# Interface swaps in a minibinder against a RidA family protein

The target is a RidA family protein from Actinomycetes, and the sequence used may represent a single domain. Its site combines a helical face, an exposed strand and neighbouring loops.

Target sequence: MPIELLNPDGIPKPDVYRQVAVATGTRTVYLAGQEARTAEGQPVGADDLAAQIEQAYLNVATALSAVGGSFADIAKITLYVVDWKPEKMAAALGEPDLLVEVDATAVLP

Starting minibinder, 83 residues: SLTDEDLTVEVGEFTLTADVSDIEPGETGVFPFDLTDDDGNEYLVTLAVERDADTGRLRATVFVLKKDPDTNRYTLVTQATIN

Modelled complex:
């Protein structure tokens, strides 16, 4: 059953998105936040936000495949982007190359 | 490769095109797009494209995430799967 999308009465009905997503299945899968890291833990895409988003999404795909899932099974996804300033971030965080985290929840049959 | 293959998706008033020719059977390509609508709302639209290992057919899942202007958090507001 695909994800059902709707805009109910009583709140805005935007064109580009829907307010409600309904996922139906018997297994709820919660992924740990995925960063732009290789399997060995190495950050990728330094100063390249698009490359980091790509790698984080690819890591989501890898995590889902372990339970027989795919992107089509994702019911909710959140992307966090750090407001990075090189001089402050590099000194303070120890991980200056990581700009994104992708949190995902899937529902499988 | 000499193969020229594009995937085109319409999201609201926007038309998005991704070059999917380099996605081999069994592989996934991810194509993010930054969009701003007429009201100034910012979105990240991501095309997640999977090529079936056996048939070579594509399945695309489109994620539309809306940016919270105060927090740099993007949350899923819609998705669709295209076979």
């Amino acid at each position: 059953m695909p994800i059902e999308l709707l805009n109910p009465d009583g709140i805005p009905k935007p064109d580009v998105y829907r307010q409600v997503a309904v996922a139906t299945g018997t297994r709820t899968v919660y992924l740990a936040g995925q960063e732009a890291r290789t399997a060995e833990g190495q950050p990728v895409g330094a100063d390249d936000l698009a490359a980091q988003i790509e790698q984080a999404y690819l890591n989501v795909a890898t995590a889902l495949s372990a339970v027989g899932g795919s992107f089509a099974d994702i019911a909710k996804i959140t992307l966090y982007v750090v407001d990075w300033k090189p001089e402050k971030m590099a000194a303070a965080l120890g991980e200056p190359d990581l700009l994104v985290e992708v949190d995902a929840t899937a529902v499988l049959p | 490769s000499l193969t020229d293959e594009d995937l085109t998706v319409e999201v609201g008033e926007f038309t998005l095109t991704a070059d999917v020719s380099d996605i081999e059977p069994g592989e996934t390509g991810v194509f993010p797009f930054d969009l701003t609508d007429d009201d100034g709302n910012e979105y990240l639209v991501t095309l997640a494209v999977e090529r079936d290992a056996d048939t070579g057919r594509l399945r695309a899942t489109v994620f539309v995430l809306k940016k919270d202007p105060d927090t740099n958090r993007y949350t899923l507001v819609t998705q669709a799967t295209i076979n």

Every structure and outcome described here is computed, and none comes from measurement. Each round applies two swaps to the reference, meaning the best design so far, and they are carried forward only if predicted binding improves. Swapped residues always belong to the binder, and target residues are labelled as such.

## The strand pairing and its flanks

Round 1 puts tryptophan in place of Glu50, which rests against target Phe71, and tyrosine in place of Arg73, which lies on target Thr78 and Tyr80. Predicted binding is essentially unchanged. Trp50 spreads over target Ser70, Phe71 and Ala72, while Tyr73 keeps only target Tyr80. Binder Arg59 loses its hydrogen bond to target Ser70, so gains and losses may cancel.

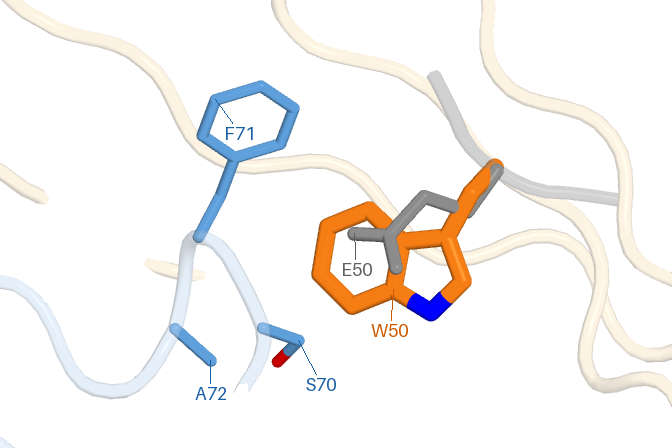
Tryptophan (orange) in place of Glu50 (gray), with target Ser70, Phe71 and Ala72 in blue. Here and below, any dashes link polar atoms that lie close in one sampled model; the text follows the consensus of the predictions, so the two can differ.

Round 2 tests arginine in place of Glu13, which has no stable target contact, and phenylalanine in place of Leu76, which touches target Lys76 and pairs backbones with target Ile77. The predicted effect is positive, and both swaps enter the reference. Phe76 trades that pairing for contact with target Tyr17, and binder Phe14 and Val64 reach target Val16. Arg13 only grazes target Asp15. Better packing on this loop or relief of charge repulsion could be responsible.

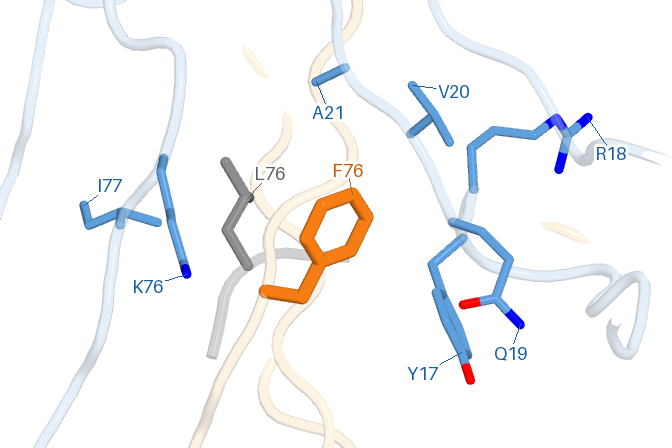
Phenylalanine in place of Leu76, with target Tyr17, Lys76 and Ile77.

Round 3 has valine in place of Glu50, beside target Phe71, and isoleucine in place of Val64, against target Val16 and Tyr17. Predicted binding stays about level. Ile64 keeps the same partners, while Val50 hardly reaches target Phe71 and the bond from binder Arg59 is again lost. That bond seems dispensable.

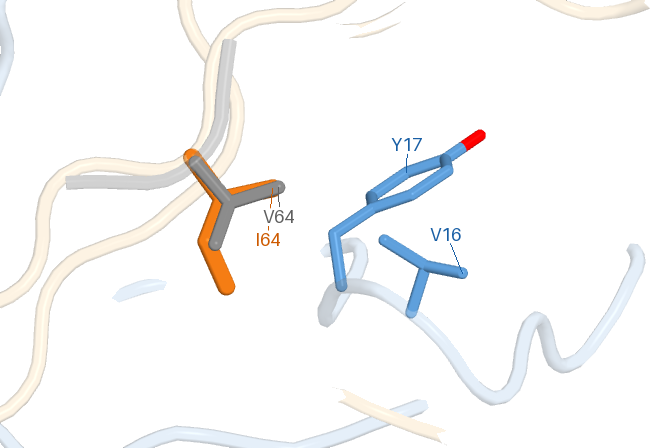
Isoleucine in place of Val64, with target Val16 and Tyr17.

Round 4 introduces asparagine in place of Thr61, which contacts target Phe71, and lysine in place of Arg73, now only brushing target Leu79 and Tyr80. The predicted effect is roughly neutral. Asn61 adds target Ala72, and Lys73 remains as marginal as the arginine. Both swaps preserve polar character, which may explain the tolerance.

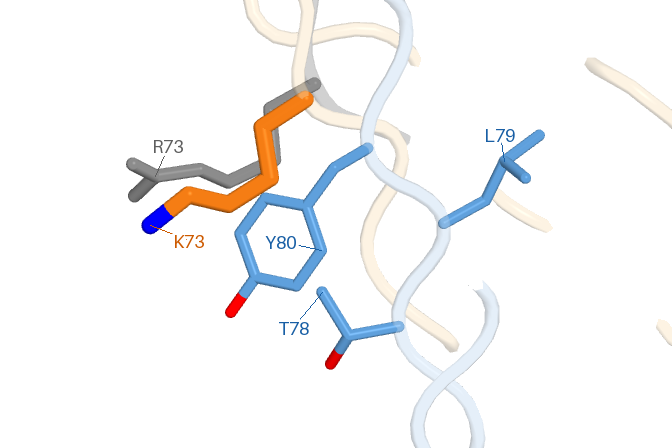
Lysine in place of Arg73, with target Thr78, Leu79 and Tyr80.

Round 5 uses threonine in place of Glu50, next to target Phe71, and phenylalanine in place of Lys66, which lies along target Tyr17. Predicted binding is reduced. Neither new residue holds a lasting contact. Since the similarly sized valine is tolerated at position 50, suspicion leans toward Phe66, whose rigid ring may not follow the path of a flexible lysine.

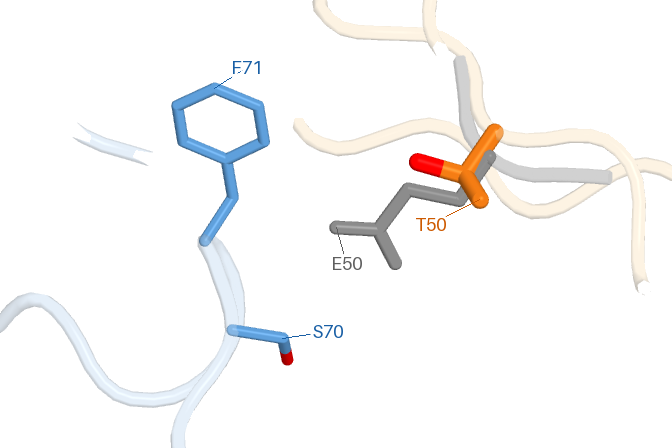
Threonine in place of Glu50, with target Ser70 and Phe71.

## The helical face and adjoining strand

Round 6 puts tyrosine in place of Val30, which meets target Glu54, Tyr57 and Leu58, and asparagine in place of Phe63, which sits among target Tyr57, Phe71, Ile74 and Ile77. The predicted effect is strongly negative. Of that cluster, Asn63 retains only Ile77, while Tyr30 exchanges target Leu58 for Ile53. A small polar amide probably leaves the hydrophobic patch unfilled, and the bulky tyrosine may add strain.

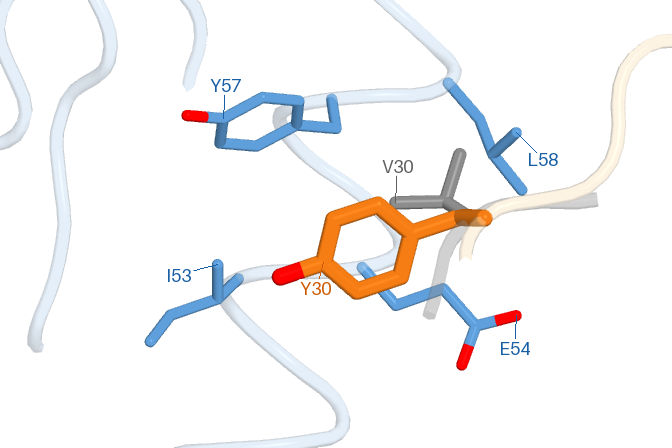
Tyrosine in place of Val30, with target Ile53, Glu54, Tyr57 and Leu58.

Round 7 tries arginine in place of Val30, on the same target helix, and tyrosine in place of Phe76, against target Tyr17. Predicted binding is reduced. This is despite a salt bridge from Arg30 to target Glu54 and backbone pairing between Tyr76 and target Ile77. Binder Thr28 and Phe63 lose target Leu58 and Tyr57, respectively, so disturbed packing may outweigh the new polar bonds.

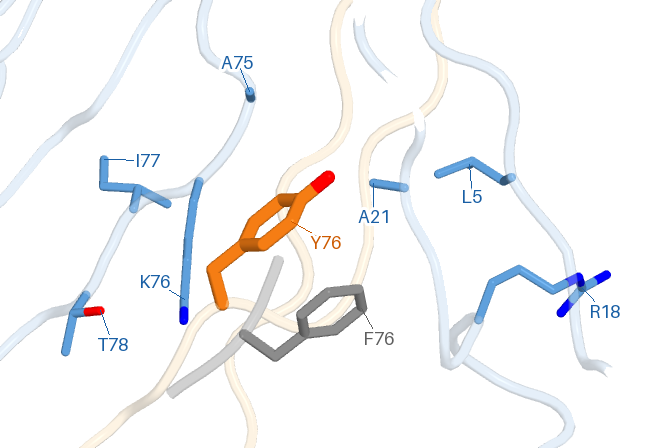
Tyrosine in place of Phe76, with target Ala75, Lys76 and Ile77.

Round 8 combines tyrosine in place of Phe63, in the hydrophobic cluster, with isoleucine in place of Val77, which touches target Lys76 and Ile77. The predicted effect is negative. Tyr63 keeps its neighbours and hydrogen bonds to the backbone of target Phe71, but the new isoleucine makes only glancing contacts. Either the cost of burying a hydroxyl or the looser strand contact could account for this.

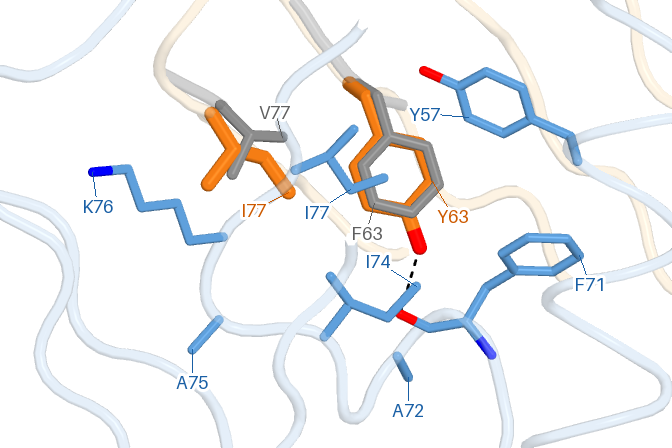
Tyrosine in place of Phe63 and isoleucine in place of Val77, with target Tyr57, Phe71, Ile74 and Ile77.

Round 9 brings glutamine in place of Glu50 and valine in place of Phe63, both neighbours of target Phe71. Predicted binding is reduced. Gln50 merely skims target Ser70, and Val63 keeps target Phe71 but loses Tyr57, Ile74 and Ile77. Valine is hydrophobic but apparently too short to span the cluster.

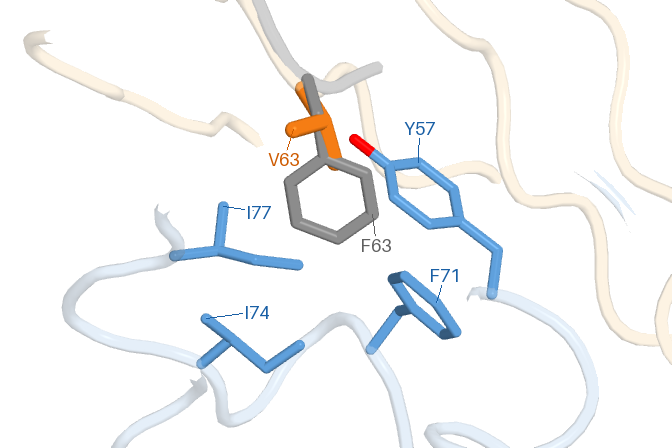
Valine in place of Phe63, with target Tyr57, Phe71, Ile74 and Ile77.

Round 10 sets tryptophan in place of Pro32, which contacts target Ala50 and Glu54, and methionine in place of Thr46, which contacts target Tyr57. The predicted effect is negative. Both new side chains reach target Ile53, which binder Leu44 gives up, and binder Phe14 leaves target Val16. The added bulk may shift how the binder's sheet sits.

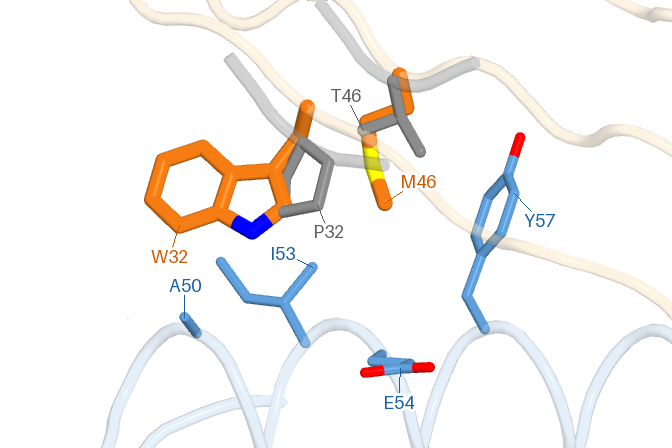
Tryptophan in place of Pro32 and methionine in place of Thr46, with target Ala50, Ile53, Glu54 and Tyr57.

Round 11 pairs tyrosine in place of Glu50 with valine in place of Phe63, again replacing residues that lean on target Phe71. Predicted binding is reduced. Tyr50 finds no consistent partner, and Val63 reaches only target Phe71. The resemblance to round 9 implicates the missing ring at position 63, although that swap is never tested alone.

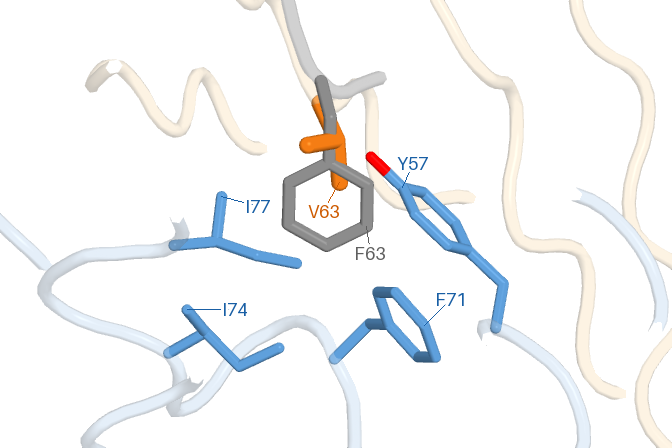
Valine in place of Phe63, shown with target Tyr57, Phe71, Ile74 and Ile77.

Round 12 has leucine in place of Pro32, beside target Ala50 and Glu54, and threonine in place of Val77, beside target Lys76 and Ile77. Predicted binding is greatly improved, and this design becomes the reference. Leu32 settles on target Ala50 and Ile53, Thr77 keeps target Lys76, and binder Thr46 gains a hydrogen bond to target Tyr57. Tryptophan at position 32 reaches the same residues in round 10, so leucine may simply fit with less crowding. Threonine may also suit the neighbouring lysine better, and the two contributions cannot be separated.

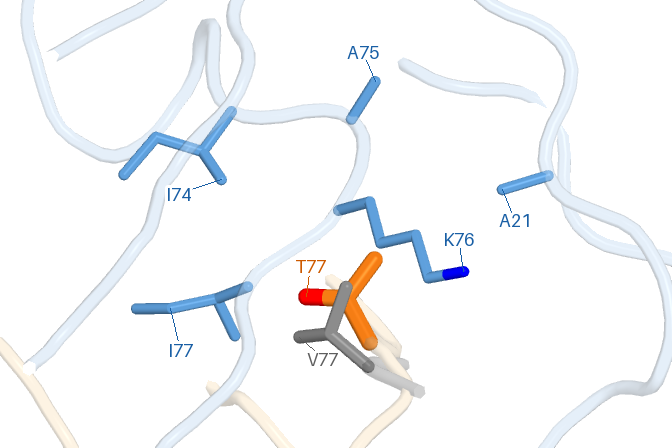
Threonine in place of Val77, with target Ala21, Lys76 and Ile77.

## The strand edge and surrounding loops

Round 13 tests tryptophan in place of Tyr74, which pairs backbones with target Leu79, and glutamine in place of Thr78, which touches target Leu5 and bonds to the backbone of target Arg18. Predicted binding is about unchanged. Trp74 preserves the pairing and adds target Val81, whereas Gln78 has only faint contact with target Leu5. A gain at one position may offset a loss at the other.

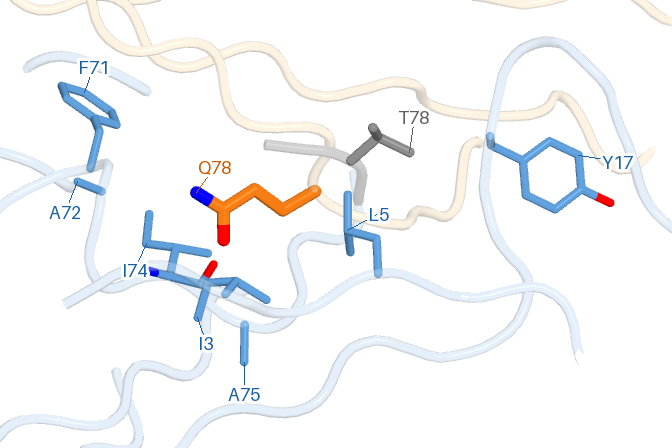
Glutamine in place of Thr78, with target Ile3, Leu5 and Tyr17.

Round 14 puts valine in place of Ala48, facing target Phe71, and threonine in place of Val64, facing target Val16 and Tyr17. The predicted effect is negative. Val48 reaches target Tyr57 as binder Phe63 loses it, and Thr64 keeps its partners while bonding to the backbone of target Val16. Crowding, or a hydroxyl in a nonpolar contact, may be costly, but the contacts give no clear explanation.

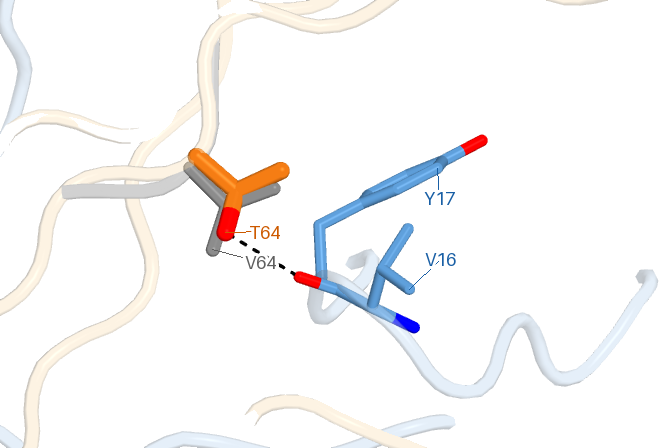
Threonine in place of Val64, with target Val16 and Tyr17.

Round 15 uses glycine in place of Phe76, which now rests on target Tyr17 and Gln19, and glutamine in place of Thr78, next to target Leu5 and Arg18. The predicted effect is positive, and both swaps join the reference. Gly76 pairs backbones with target Ile77. Gln78 does so with target Ala75, bonds to the backbones of target Ala72 and Ile74, and touches target Ile3. Because the same glutamine lacks these bonds in round 13, removing the ring plausibly lets this segment align with the target strand.

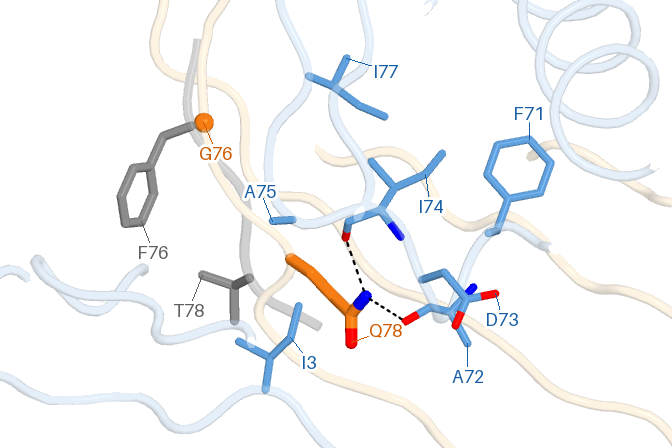
Glutamine in place of Thr78 and glycine in place of Phe76, with target Ile3, Ala72, Ile74, Ala75 and Ile77.

Round 16 introduces proline in place of Thr28, against target Leu58 and Phe71, and alanine in place of Gly76, paired with target Ile77. Predicted binding is reduced. Both positions keep their contacts, but binder Phe63 loses target Phe71, and binder Arg13 and Phe14 lose their hold on target Asp15 and Val16. Proline may distort its strand, or the added methyl group may shift the paired segment.

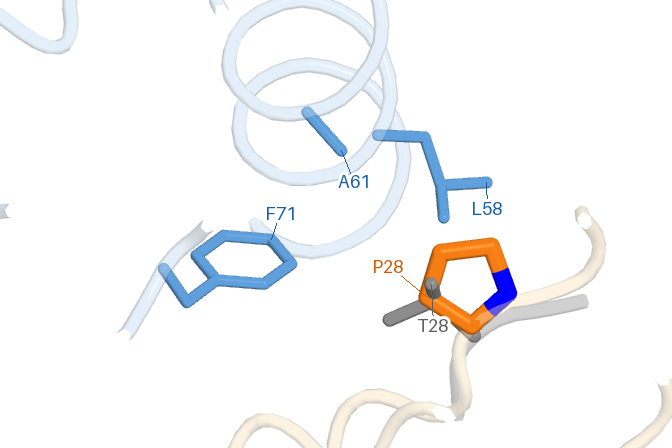
Proline in place of Thr28, with target Leu58, Ala61 and Phe71.

Round 17 tries tryptophan in place of Val64, on target Val16 and Tyr17, and phenylalanine in place of Gln79, which touches target Leu5 and Tyr17 and bonds to the backbone of target Arg18. The predicted effect is negative. Trp64 gains no partners, and Phe79 contacts only target Val16. The phenyl ring cannot replace the amide's hydrogen bond, which is likely part of the cost.

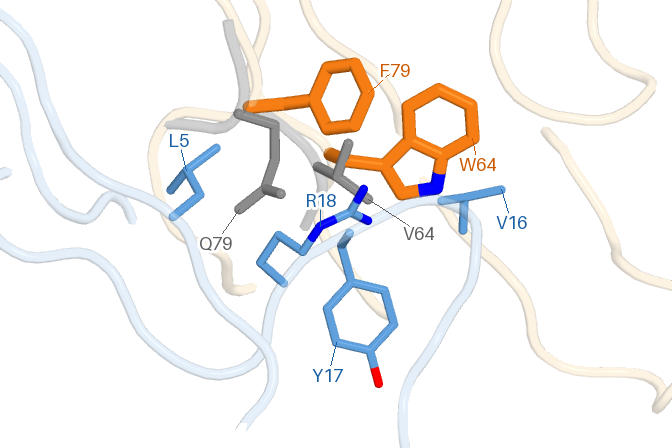
Phenylalanine in place of Gln79 and tryptophan in place of Val64, with target Leu5, Val16, Tyr17 and Arg18.

Round 18 combines phenylalanine in place of Leu65, on target Ile77 and Leu79, with tyrosine in place of Gln78, bonded to target Ala72, Ile74 and Ala75. Predicted binding is reduced. Phe65 adds target Thr78, but Tyr78 turns toward target Tyr17 and Arg18. Losing the glutamine's hydrogen bonds probably outweighs the extra packing.

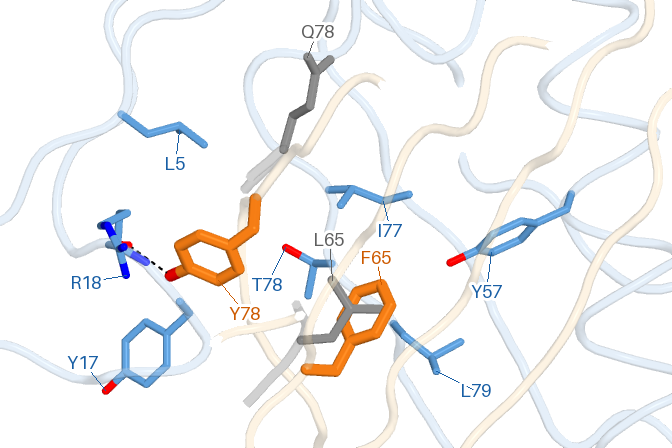
Tyrosine in place of Gln78 and phenylalanine in place of Leu65, with target Tyr17, Arg18, Ile77 and Leu79.

Round 19 puts proline in place of Arg13, whose backbone bonds to target Asp15, and tyrosine in place of Gln78, anchored at target Ala72, Ile74 and Ala75. The predicted effect is negative. Tyr78 keeps the pairing with target Ala75 but not the other bonds, and Pro13, which has no backbone amide hydrogen, only brushes target Asp15 and Val16. Lost hydrogen bonding at either position may contribute.

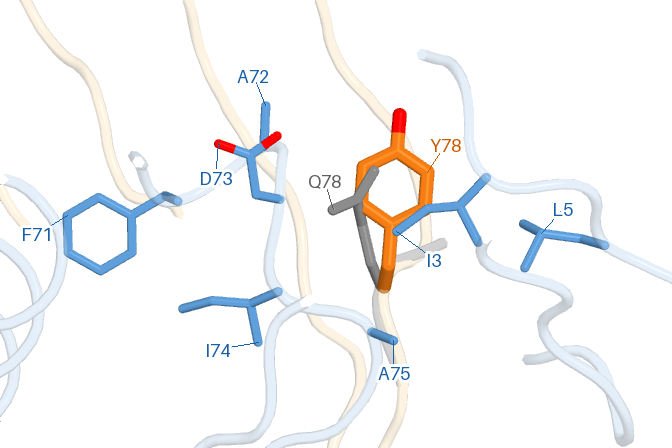
Tyrosine in place of Gln78, with target Ile3, Ala72, Ile74 and Ala75.

## The whole interface

The best design is that of round 15, with predicted binding greatly improved over the start. It carries Arg13, Leu32, Gly76, Thr77 and Gln78.

Final sequence: SLTDEDLTVEVGRFTLTADVSDIEPGETGVFLFDLTDDDGNEYLVTLAVERDADTGRLRATVFVLKKDPDTNRYTGTQQATIN

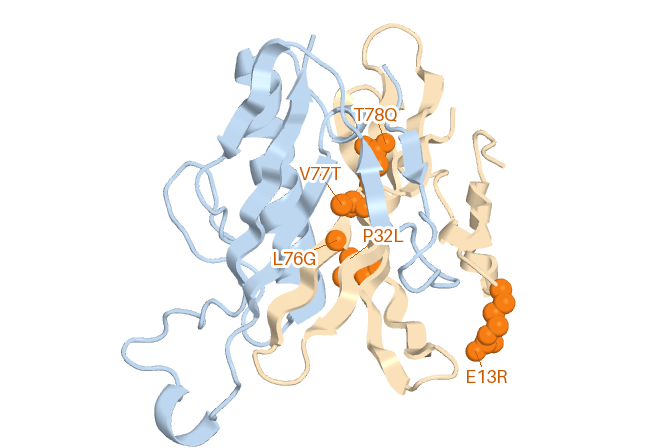
The final complex, with the target pale blue, the binder pale orange and side chains that differ from the start as orange spheres.

Because swaps come in pairs, preferences at single positions remain inferences. On the helical face, the predictions favor phenylalanine at binder position 63, against target Phe71, Ile74 and Ile77, with compact residues at 30, 46 and 48 and leucine at 32. At target Val16 and Tyr17 they favor a modest aliphatic residue at binder position 64, while arginine at 13 suits the nearby target Asp15.

Along the target strand, the predictions favor backbone pairing through binder positions 72, 74, 76 and 78, supported by Leu65. Gly76, Thr77, Gln78 and Gln79 form the preferred segment, with the glutamines bonding to target backbone. Binder positions 50 and 73 appear more tolerant. The predictions disfavor designs with smaller or more polar residues at 63, bulky ones at 30, aromatic rings at 78 or 79, or proline at 13 or 28, even when new contacts appear elsewhere.